Designing a minibinder against a Sulfobacillus transposase

The target is an IS3/IS911 family transposase from Sulfobacillus, or possibly one domain of it.

Target sequence: MIPMSQTYAPEFKQQVVREVRETGNAALVARQHQLNPSMVRRWVREALTAEYPDPQALSLAEENVRLKRLLAERDLQIAMLQDFLRKKGMRW

The site runs along a helix near the target's C-terminus and into the loop that follows, with a small contribution from an earlier helix. The binder, 90 residues long, meets it mainly through helices 1 and 3.

Starting binder: MTEKEALELLRKMLKEQKEIADRVKRNAKDPKYKKLADEIEEELESLISRLESLMSSSGMSPSDRDKEIKELIRRLDKANDQLVSIVFSM

Structure prediction before any mutation:
Amino acid sequence: MIPMSQTYAPEFKQQVVREVRETGNAALVARQHQLNPSMVRRWVREALTAEYPDPQALSLAEENVRLKRLLAERDLQIAMLQDFLRKKGMRW
Amino acid sequence: MTEKEALELLRKMLKEQKEIADRVKRNAKDPKYKKLADEIEEELESLISRLESLMSSSGMSPSDRDKEIKELIRRLDKANDQLVSIVFSM
């Protein structure tokens, strides 16, 4: 039995994890690398758990990743409102 | 999108952004970032109050309403950028 995750170089997994931690967006990173999103989320959880064995520190690190995702999603919603203004603002 | 729909979306976004600012404040270890996040939360509360006043107003000209909506969106955008800066610095 050979799981698909065993075919990936550790350096590549580390790169993918870093990208998710920097963006907060596992689904996007997975799409960009043509990877399964659930597998990418698992890699991130494993990496954070290994780095932060203290449960309180792990909880803070996980929240930081979630906050990055939430703020990125807000950018899209703000852009929708700005587009609404742009259409109206042409009449200044 | 209609103005009513835009105002309801803006109200929702301001309230949610205030909650995000509070979460950032609680997540920050450095007192500097806790204080900045707290100030952003206060700014967002002020914007919520201004939006509620705008939505209850019956005498404001369309031009004045558009200007106020623009200012509220601009300040929300700034608050979001500030929170992004904090989260990436923590």
């Amino acid at each position: 039995m050979i799981p698909m995750s065993q075919t990936y170089a550790p350096e590549f997994k580390q790169q993918v994890v870093r990208e998710v931690r920097e963006t907060g967006n596992a689904a996007l990173v997975a799409r960009q690398h043509q990877l399964n999103p659930s597998m990418v989320r698992r890699w991130v959880r494993e990496a954070l758990t290994a780095e932060y064995p203290d449960p309180q520190a792990l909880s803070l690190a996980e929240e930081n990743v979630r906050l990055k995702r939430l703020l990125a999603e807000r950018d899209l919603q703000i852009a929708m409102l700005q587009d609404f203004l742009r259409k109206k603002g042409m009449r200044w | 999108m209609t103005e009513k729909e835009a105002l309801e979306l803006l109200r929702k976004m301001l309230k949610e952004q205030k909650e995000i600012a509070d979460r950032v404040k609680r997540n920050a270890k450095d007192p500097k970032y806790k204080k900045l996040a707290d100030e952003i939360e206060e700014e967002l509360e002020s914007l919520i109050s201004r939006l509620e006043s705008l939505m209850s107003s019956s005498g404001m000209s369309p031009s004045d309403r558009d200007k106020e909506i623009k200012e509220l969106i601009r300040r929300l955008d700034k608050a979001n950028d500030q929170l992004v800066s904090i989260v990436f610095s923590m």

The target surface mixes hydrophobic residues, including L67, L71, I78, L81, L85 and W92, with charged ones such as E63, R74, D75 and K88. All structures and binding effects described here are computed, not measured.

1. The first candidate modifies the binder through E16H and L76M, and its predicted affinity falls. In helix 1, E16 forms a salt bridge with target R74, which histidine only grazes. In helix 3, L76 rests against target I78, whereas methionine hardly engages I78 or L81. Both contacts loosen and several hydrogen bonds disappear elsewhere, so either replacement could be responsible. The starting design stays.

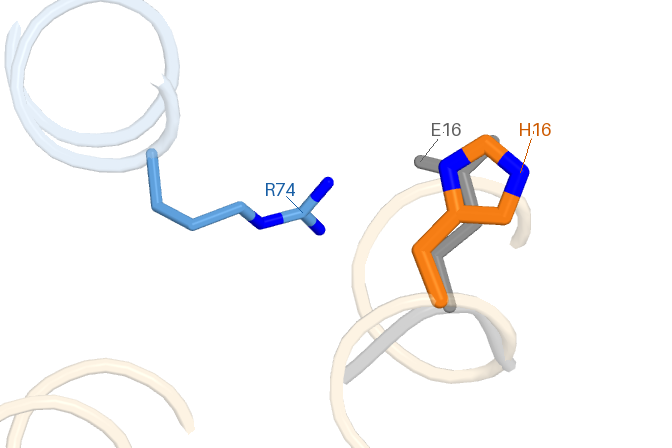
E16H beside target R74, with the old side chain in gray, the new one in orange and the target in blue. The close-ups each come from a single predicted structure, whose polar contacts are dashed; a bond that most other predictions lack is treated as absent in the text.

2. Benchmarked against the starting design, the K12E and E16Y candidate ranks about equally for predicted binding. Position 12 has no persistent contact with the target as either residue. Y16 trades the salt bridge for packing against target R74, which suggests that an aromatic ring can stand in for the charge pair. Neither replacement is kept.

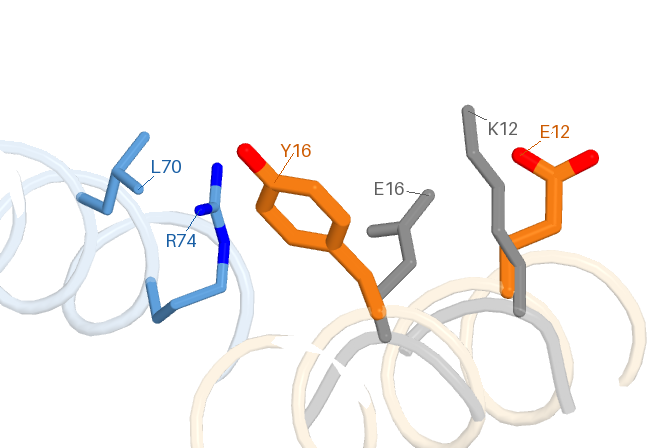
E16Y and K12E, with target L70 and R74.

3. In the R23M and V87S candidate, predicted recognition of the target is poorer than in the starting design. Methionine at 23 still lies against target L67 but cannot keep the salt bridge to E63. V87, in helix 3, nestles among target L67, K68 and L71, while the smaller, polar serine makes only glancing contact. Lost charge pairing and lost hydrophobic packing are both plausible costs.

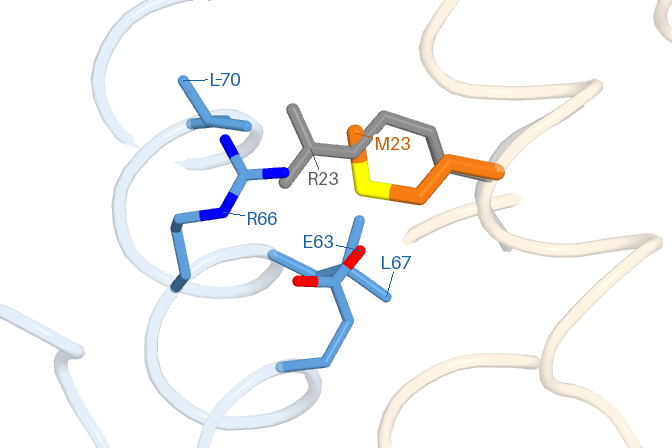
R23M, with target E63, R66, L67 and L70.

4. When you put L9T and Q17A into the binder, modelled affinity falls. Both shorten side chains on helix 1. Threonine scarcely reaches target L81, which leucine covers, and alanine gives up the hydrogen bond to target R74. That bond also disappears in candidate 2 without a net penalty, so I suspect the lost leucine more.

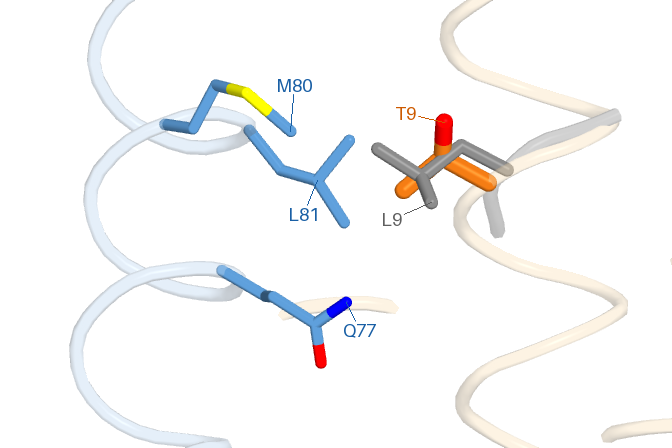
L9T, with target Q77, M80 and L81.

5. The E16L and K70F replacements enhance predicted affinity. L16 leans on target R74 in place of the salt bridge. In helix 3, K70 already touches target L85 and W92, and phenylalanine keeps both while adding M90. A ring seems well suited to this hydrophobic cluster, although the gain cannot be assigned to either replacement alone. Both are carried forward in the best design so far.

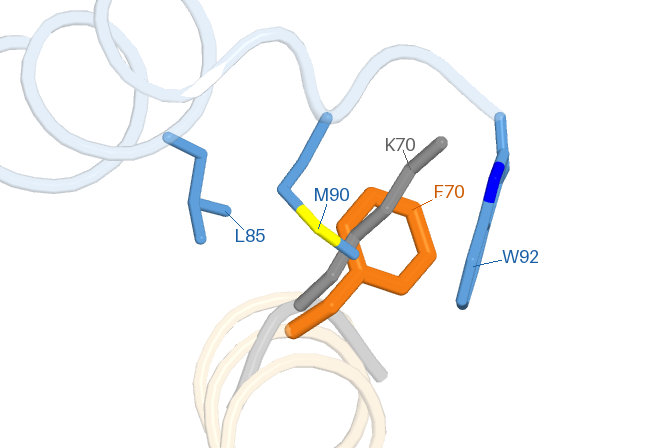
K70F, with target L85, M90 and W92.

6. With L9F and F70L as the modifications, the binder's computed affinity holds about steady. F9 keeps leucine's contacts with target M80 and L81 and extends to Q77, while L70 retains target L85 and W92 but lets go of M90. A gain may offset a loss, or both positions may simply accept either large hydrophobe. The pair is not adopted.

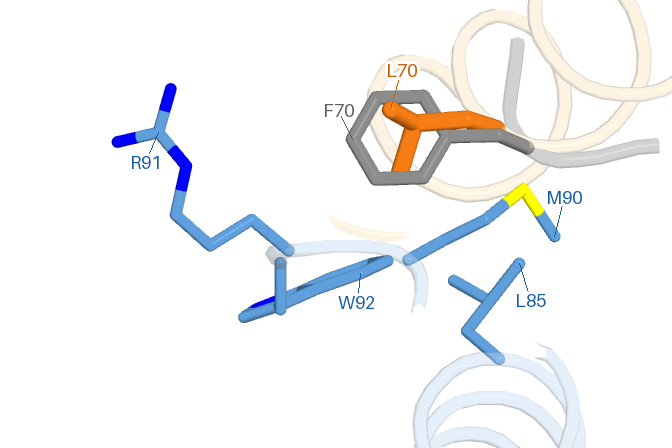
F70L, with target L85, M90, R91 and W92.

7. Set against the best design so far, the R23K and N80R candidate ranks lower for predicted binding. Lysine preserves the charge at 23 yet loses the salt bridge to target E63, perhaps for want of arginine's reach. In helix 3, R80 turns a hydrogen bond with target D75 into a salt bridge, but also lies against the positive target R74. The new charge pair is evidently not enough to carry the combination.

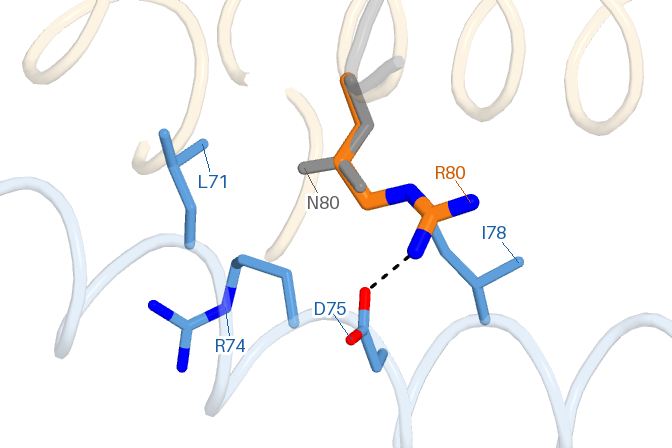
N80R, with target L71, R74, D75 and I78.

8. In the E3R and D66F candidate, modelled recognition roughly equals that of the best design so far. Both original acids form salt bridges with target K88. R3 instead contacts target W92, and F66 settles against target L85, G89 and W92. The added packing may compensate for the bridges, or they may contribute little. Neither change is retained.

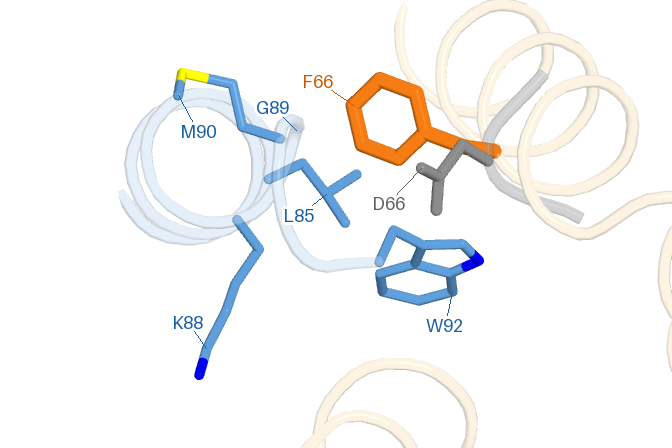
D66F, with target L85, K88, G89, M90 and W92.

9. Put E3M and I73E into the binder, and predicted affinity falls sharply. M3 keeps contact with target F84 and loses the K88 salt bridge, a loss that candidate 8 tolerates. I73, in helix 3, sits against target L81 and L85. Glutamate there gains a hydrogen bond to target Q82, but places a carboxylate against two leucines. The cost of stripping water from that charge is the likelier explanation.

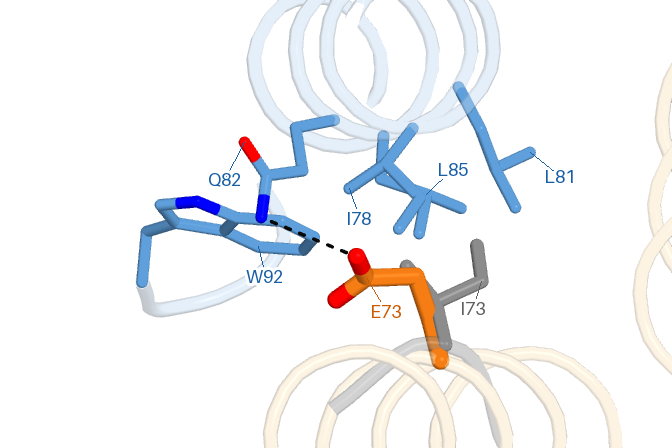
I73E, with target I78, L81, Q82, L85 and W92.

10. The L9M and L10I replacements reduce expected affinity. M9 keeps target M80 and L81 and adds Q77, and I10 touches target L81 as leucine does, so the local contacts do not explain the result. Farther away, binder E3 loses its salt bridge and binder Q17 and I20 lose contact with target R74, which might reflect a shift in helix 1.

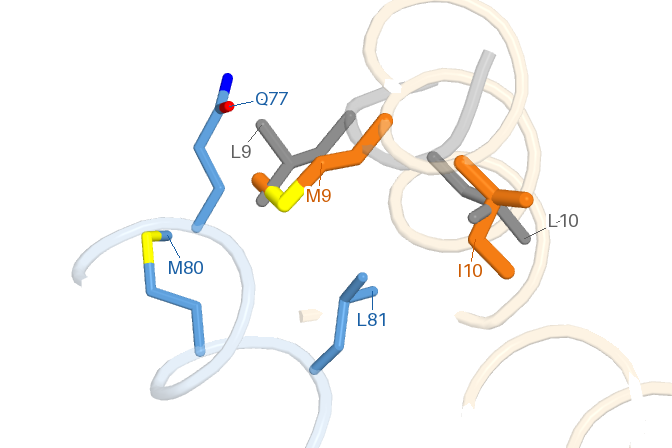
L9M and L10I, with target Q77, M80 and L81.

11. Here the binder is modified through K29Q and F88Y, and its predicted affinity rises. Position 29, in the loop after helix 1, touches target L60 as either residue. Y88 preserves phenylalanine's packing against target K68 and also reaches target E22 in the earlier helix, hydrogen bonding to its backbone. The added hydroxyl is an attractive explanation, though it is not tested alone. Both replacements join E16L and K70F in the best design so far.

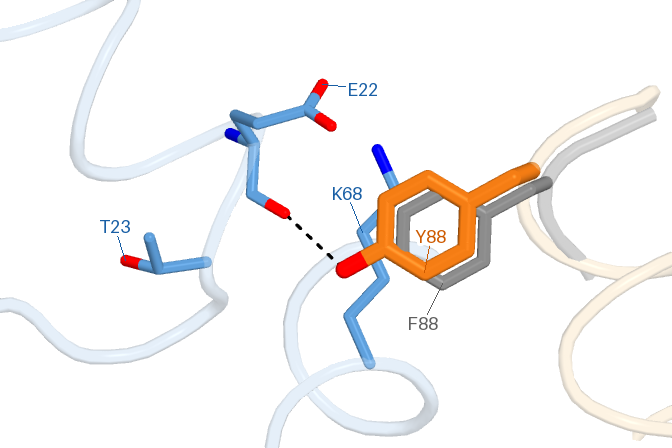
F88Y, with target E22, T23 and K68.

12. Compared with that design, the L16E and D77K candidate ranks about the same for computed binding. L16 has no stable contact in this background, and restoring glutamate restores the salt bridge to target R74. In helix 3, K77 exchanges packing against target I78 and W92 for a salt bridge to D75. These charge pairs, accompanied by lost contacts at the binder's N-terminus, bring no net benefit, so L16 and D77 remain.

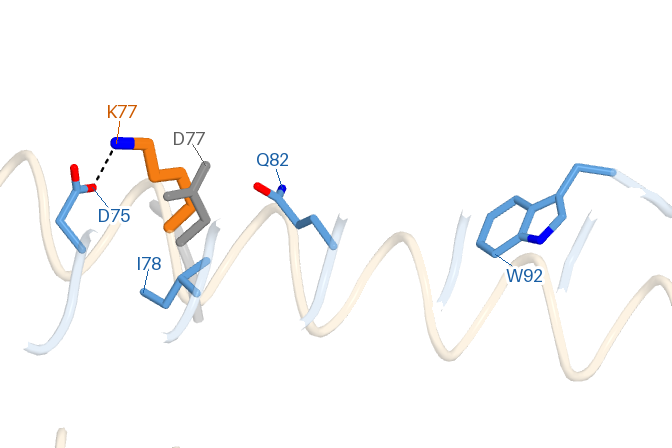
D77K, with target D75, I78, Q82 and W92.

13. In the I20V and N27D candidate, predicted recognition is poorer than in the best design so far. I20 spans target L70, L71 and R74, whereas the shorter valine reaches only L71. Near the end of helix 1, N27 hydrogen bonds to the backbone of target L60 and contacts E63 and L67. Aspartate lacks the amide donor, loses that bond and brings a negative charge close to target E63. Either change could hurt.

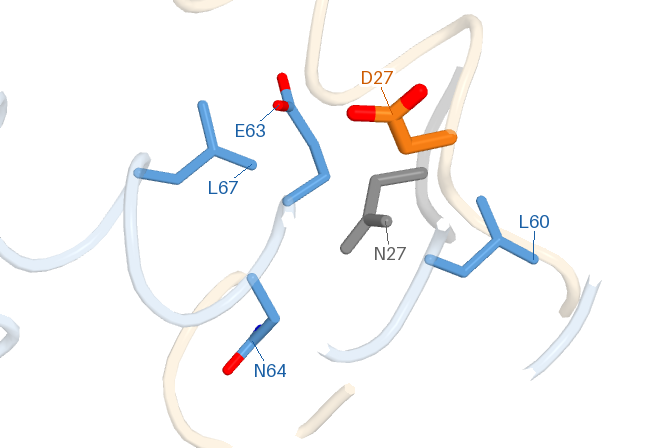
N27D, with target L60, E63, N64 and L67.

14. When you introduce L9V and N27D, modelled affinity drops. Valine holds target L81 but no longer reaches M80, and D27 again loses the backbone bond and sits near target E63. Two losses sharing N27D point toward charge repulsion and the missing bond, although each also involves a shortened hydrophobic side chain.

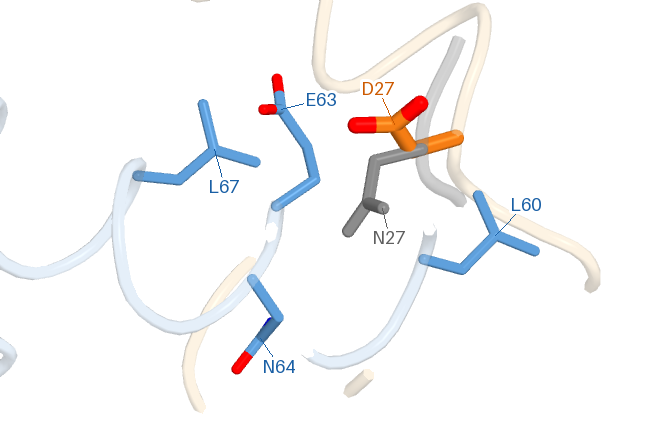
N27D beside target L60, E63, N64 and L67.

15. The E3L and F70H replacements are roughly neutral for predicted affinity and are not kept. L3 leaves target F84 and K88 for M90, while H70 keeps target W92 but loses L85 and M90. Leucine may be covering part of what the phenylalanine vacates. Together with candidate 6, this suggests that position 70 does not strictly require phenylalanine.

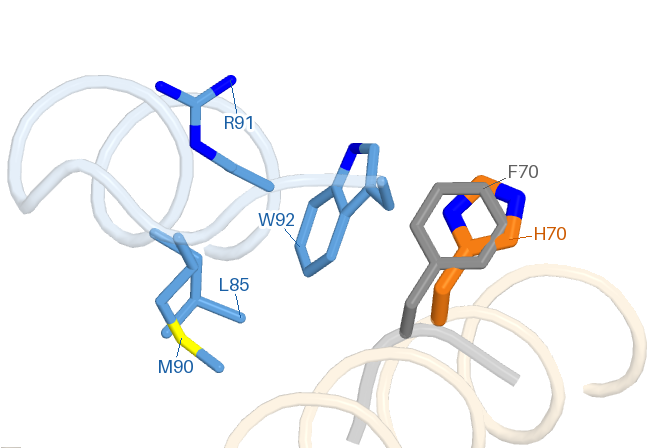
F70H, with target L85, M90, R91 and W92.

16. With the binder altered by L9Q and R23Q, its expected affinity falls. The polar Q9 retains target L81 but loses M80. Q23 replaces an unfavorable approach to target R66 with a hydrogen bond, yet gives up the salt bridge to target E63. As with methionine and lysine at 23, losing that bridge accompanies a poorer prediction.

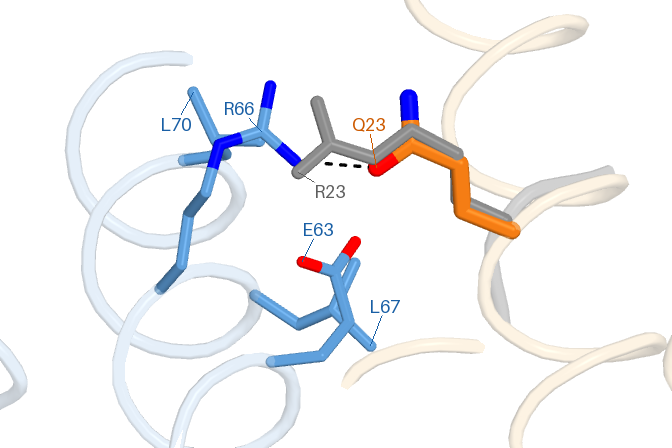
R23Q, with target E63, R66, L67 and L70.

17. Benchmarked against the best design so far, the R23F and D77L candidate ranks far lower for predicted binding. It removes the arginine that pairs with target E63 and the aspartate that lies against target I78 and W92. The binder can no longer be placed reliably on the target, so there are no trustworthy new contacts to explain the drop.

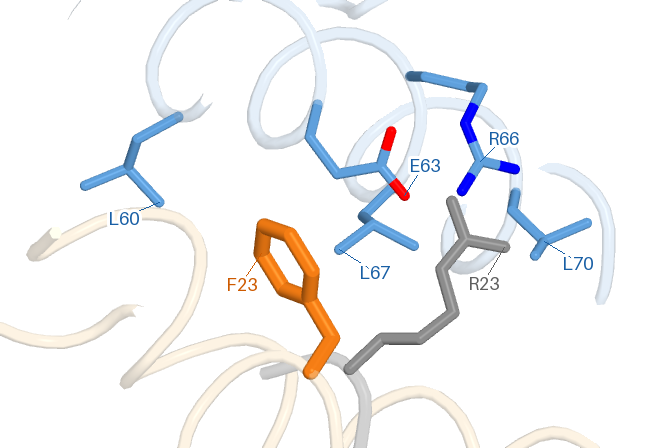
R23F, with target L60, E63, R66, L67 and L70.

The best design overall is candidate 11, carrying E16L, K29Q, K70F and F88Y. It is predicted to bind better than the starting design, and its interface is modelled with confidence.

Final binder: MTEKEALELLRKMLKLQKEIADRVKRNAQDPKYKKLADEIEEELESLISRLESLMSSSGMSPSDRDKEIFELIRRLDKANDQLVSIVYSM

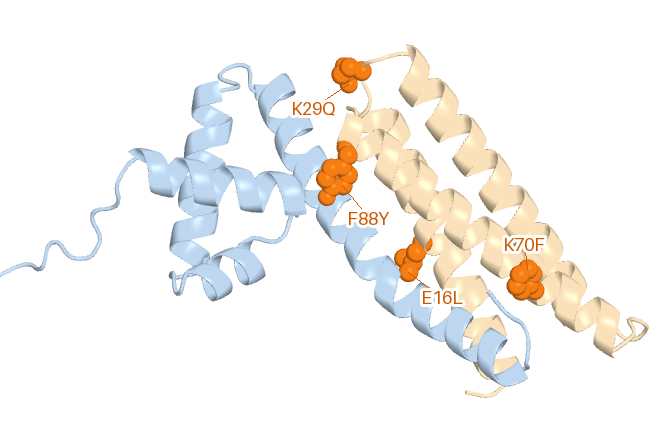
The final complex, with the target in pale blue, the binder in pale orange and the side chains that differ from the start as orange spheres.

The predictions favor a long hydrophobic seam against the target helix. Binder L9, L10, M13 and I73 surround target L81, while binder I20, V24, L83, V84 and V87 cover target L67 and L71. At one end they favor a large uncharged residue at binder position 70, such as phenylalanine against target L85, M90 and W92. At the other they favor specific polar contacts: binder R23 to target E63, binder N27 to the backbone of target L60, and binder Y88 to the backbone of target E22. Binder positions 3, 16 and 66 appear more permissive, and extra salt bridges do not reliably help.

Because the replacements come in pairs, the warnings are inferences too. In the binder, the predictions argue against small or polar residues at 9 and 87, shortening I20, replacing R23, and placing an acid at 27 beside target E63 or, especially, at 73 against target L81 and L85.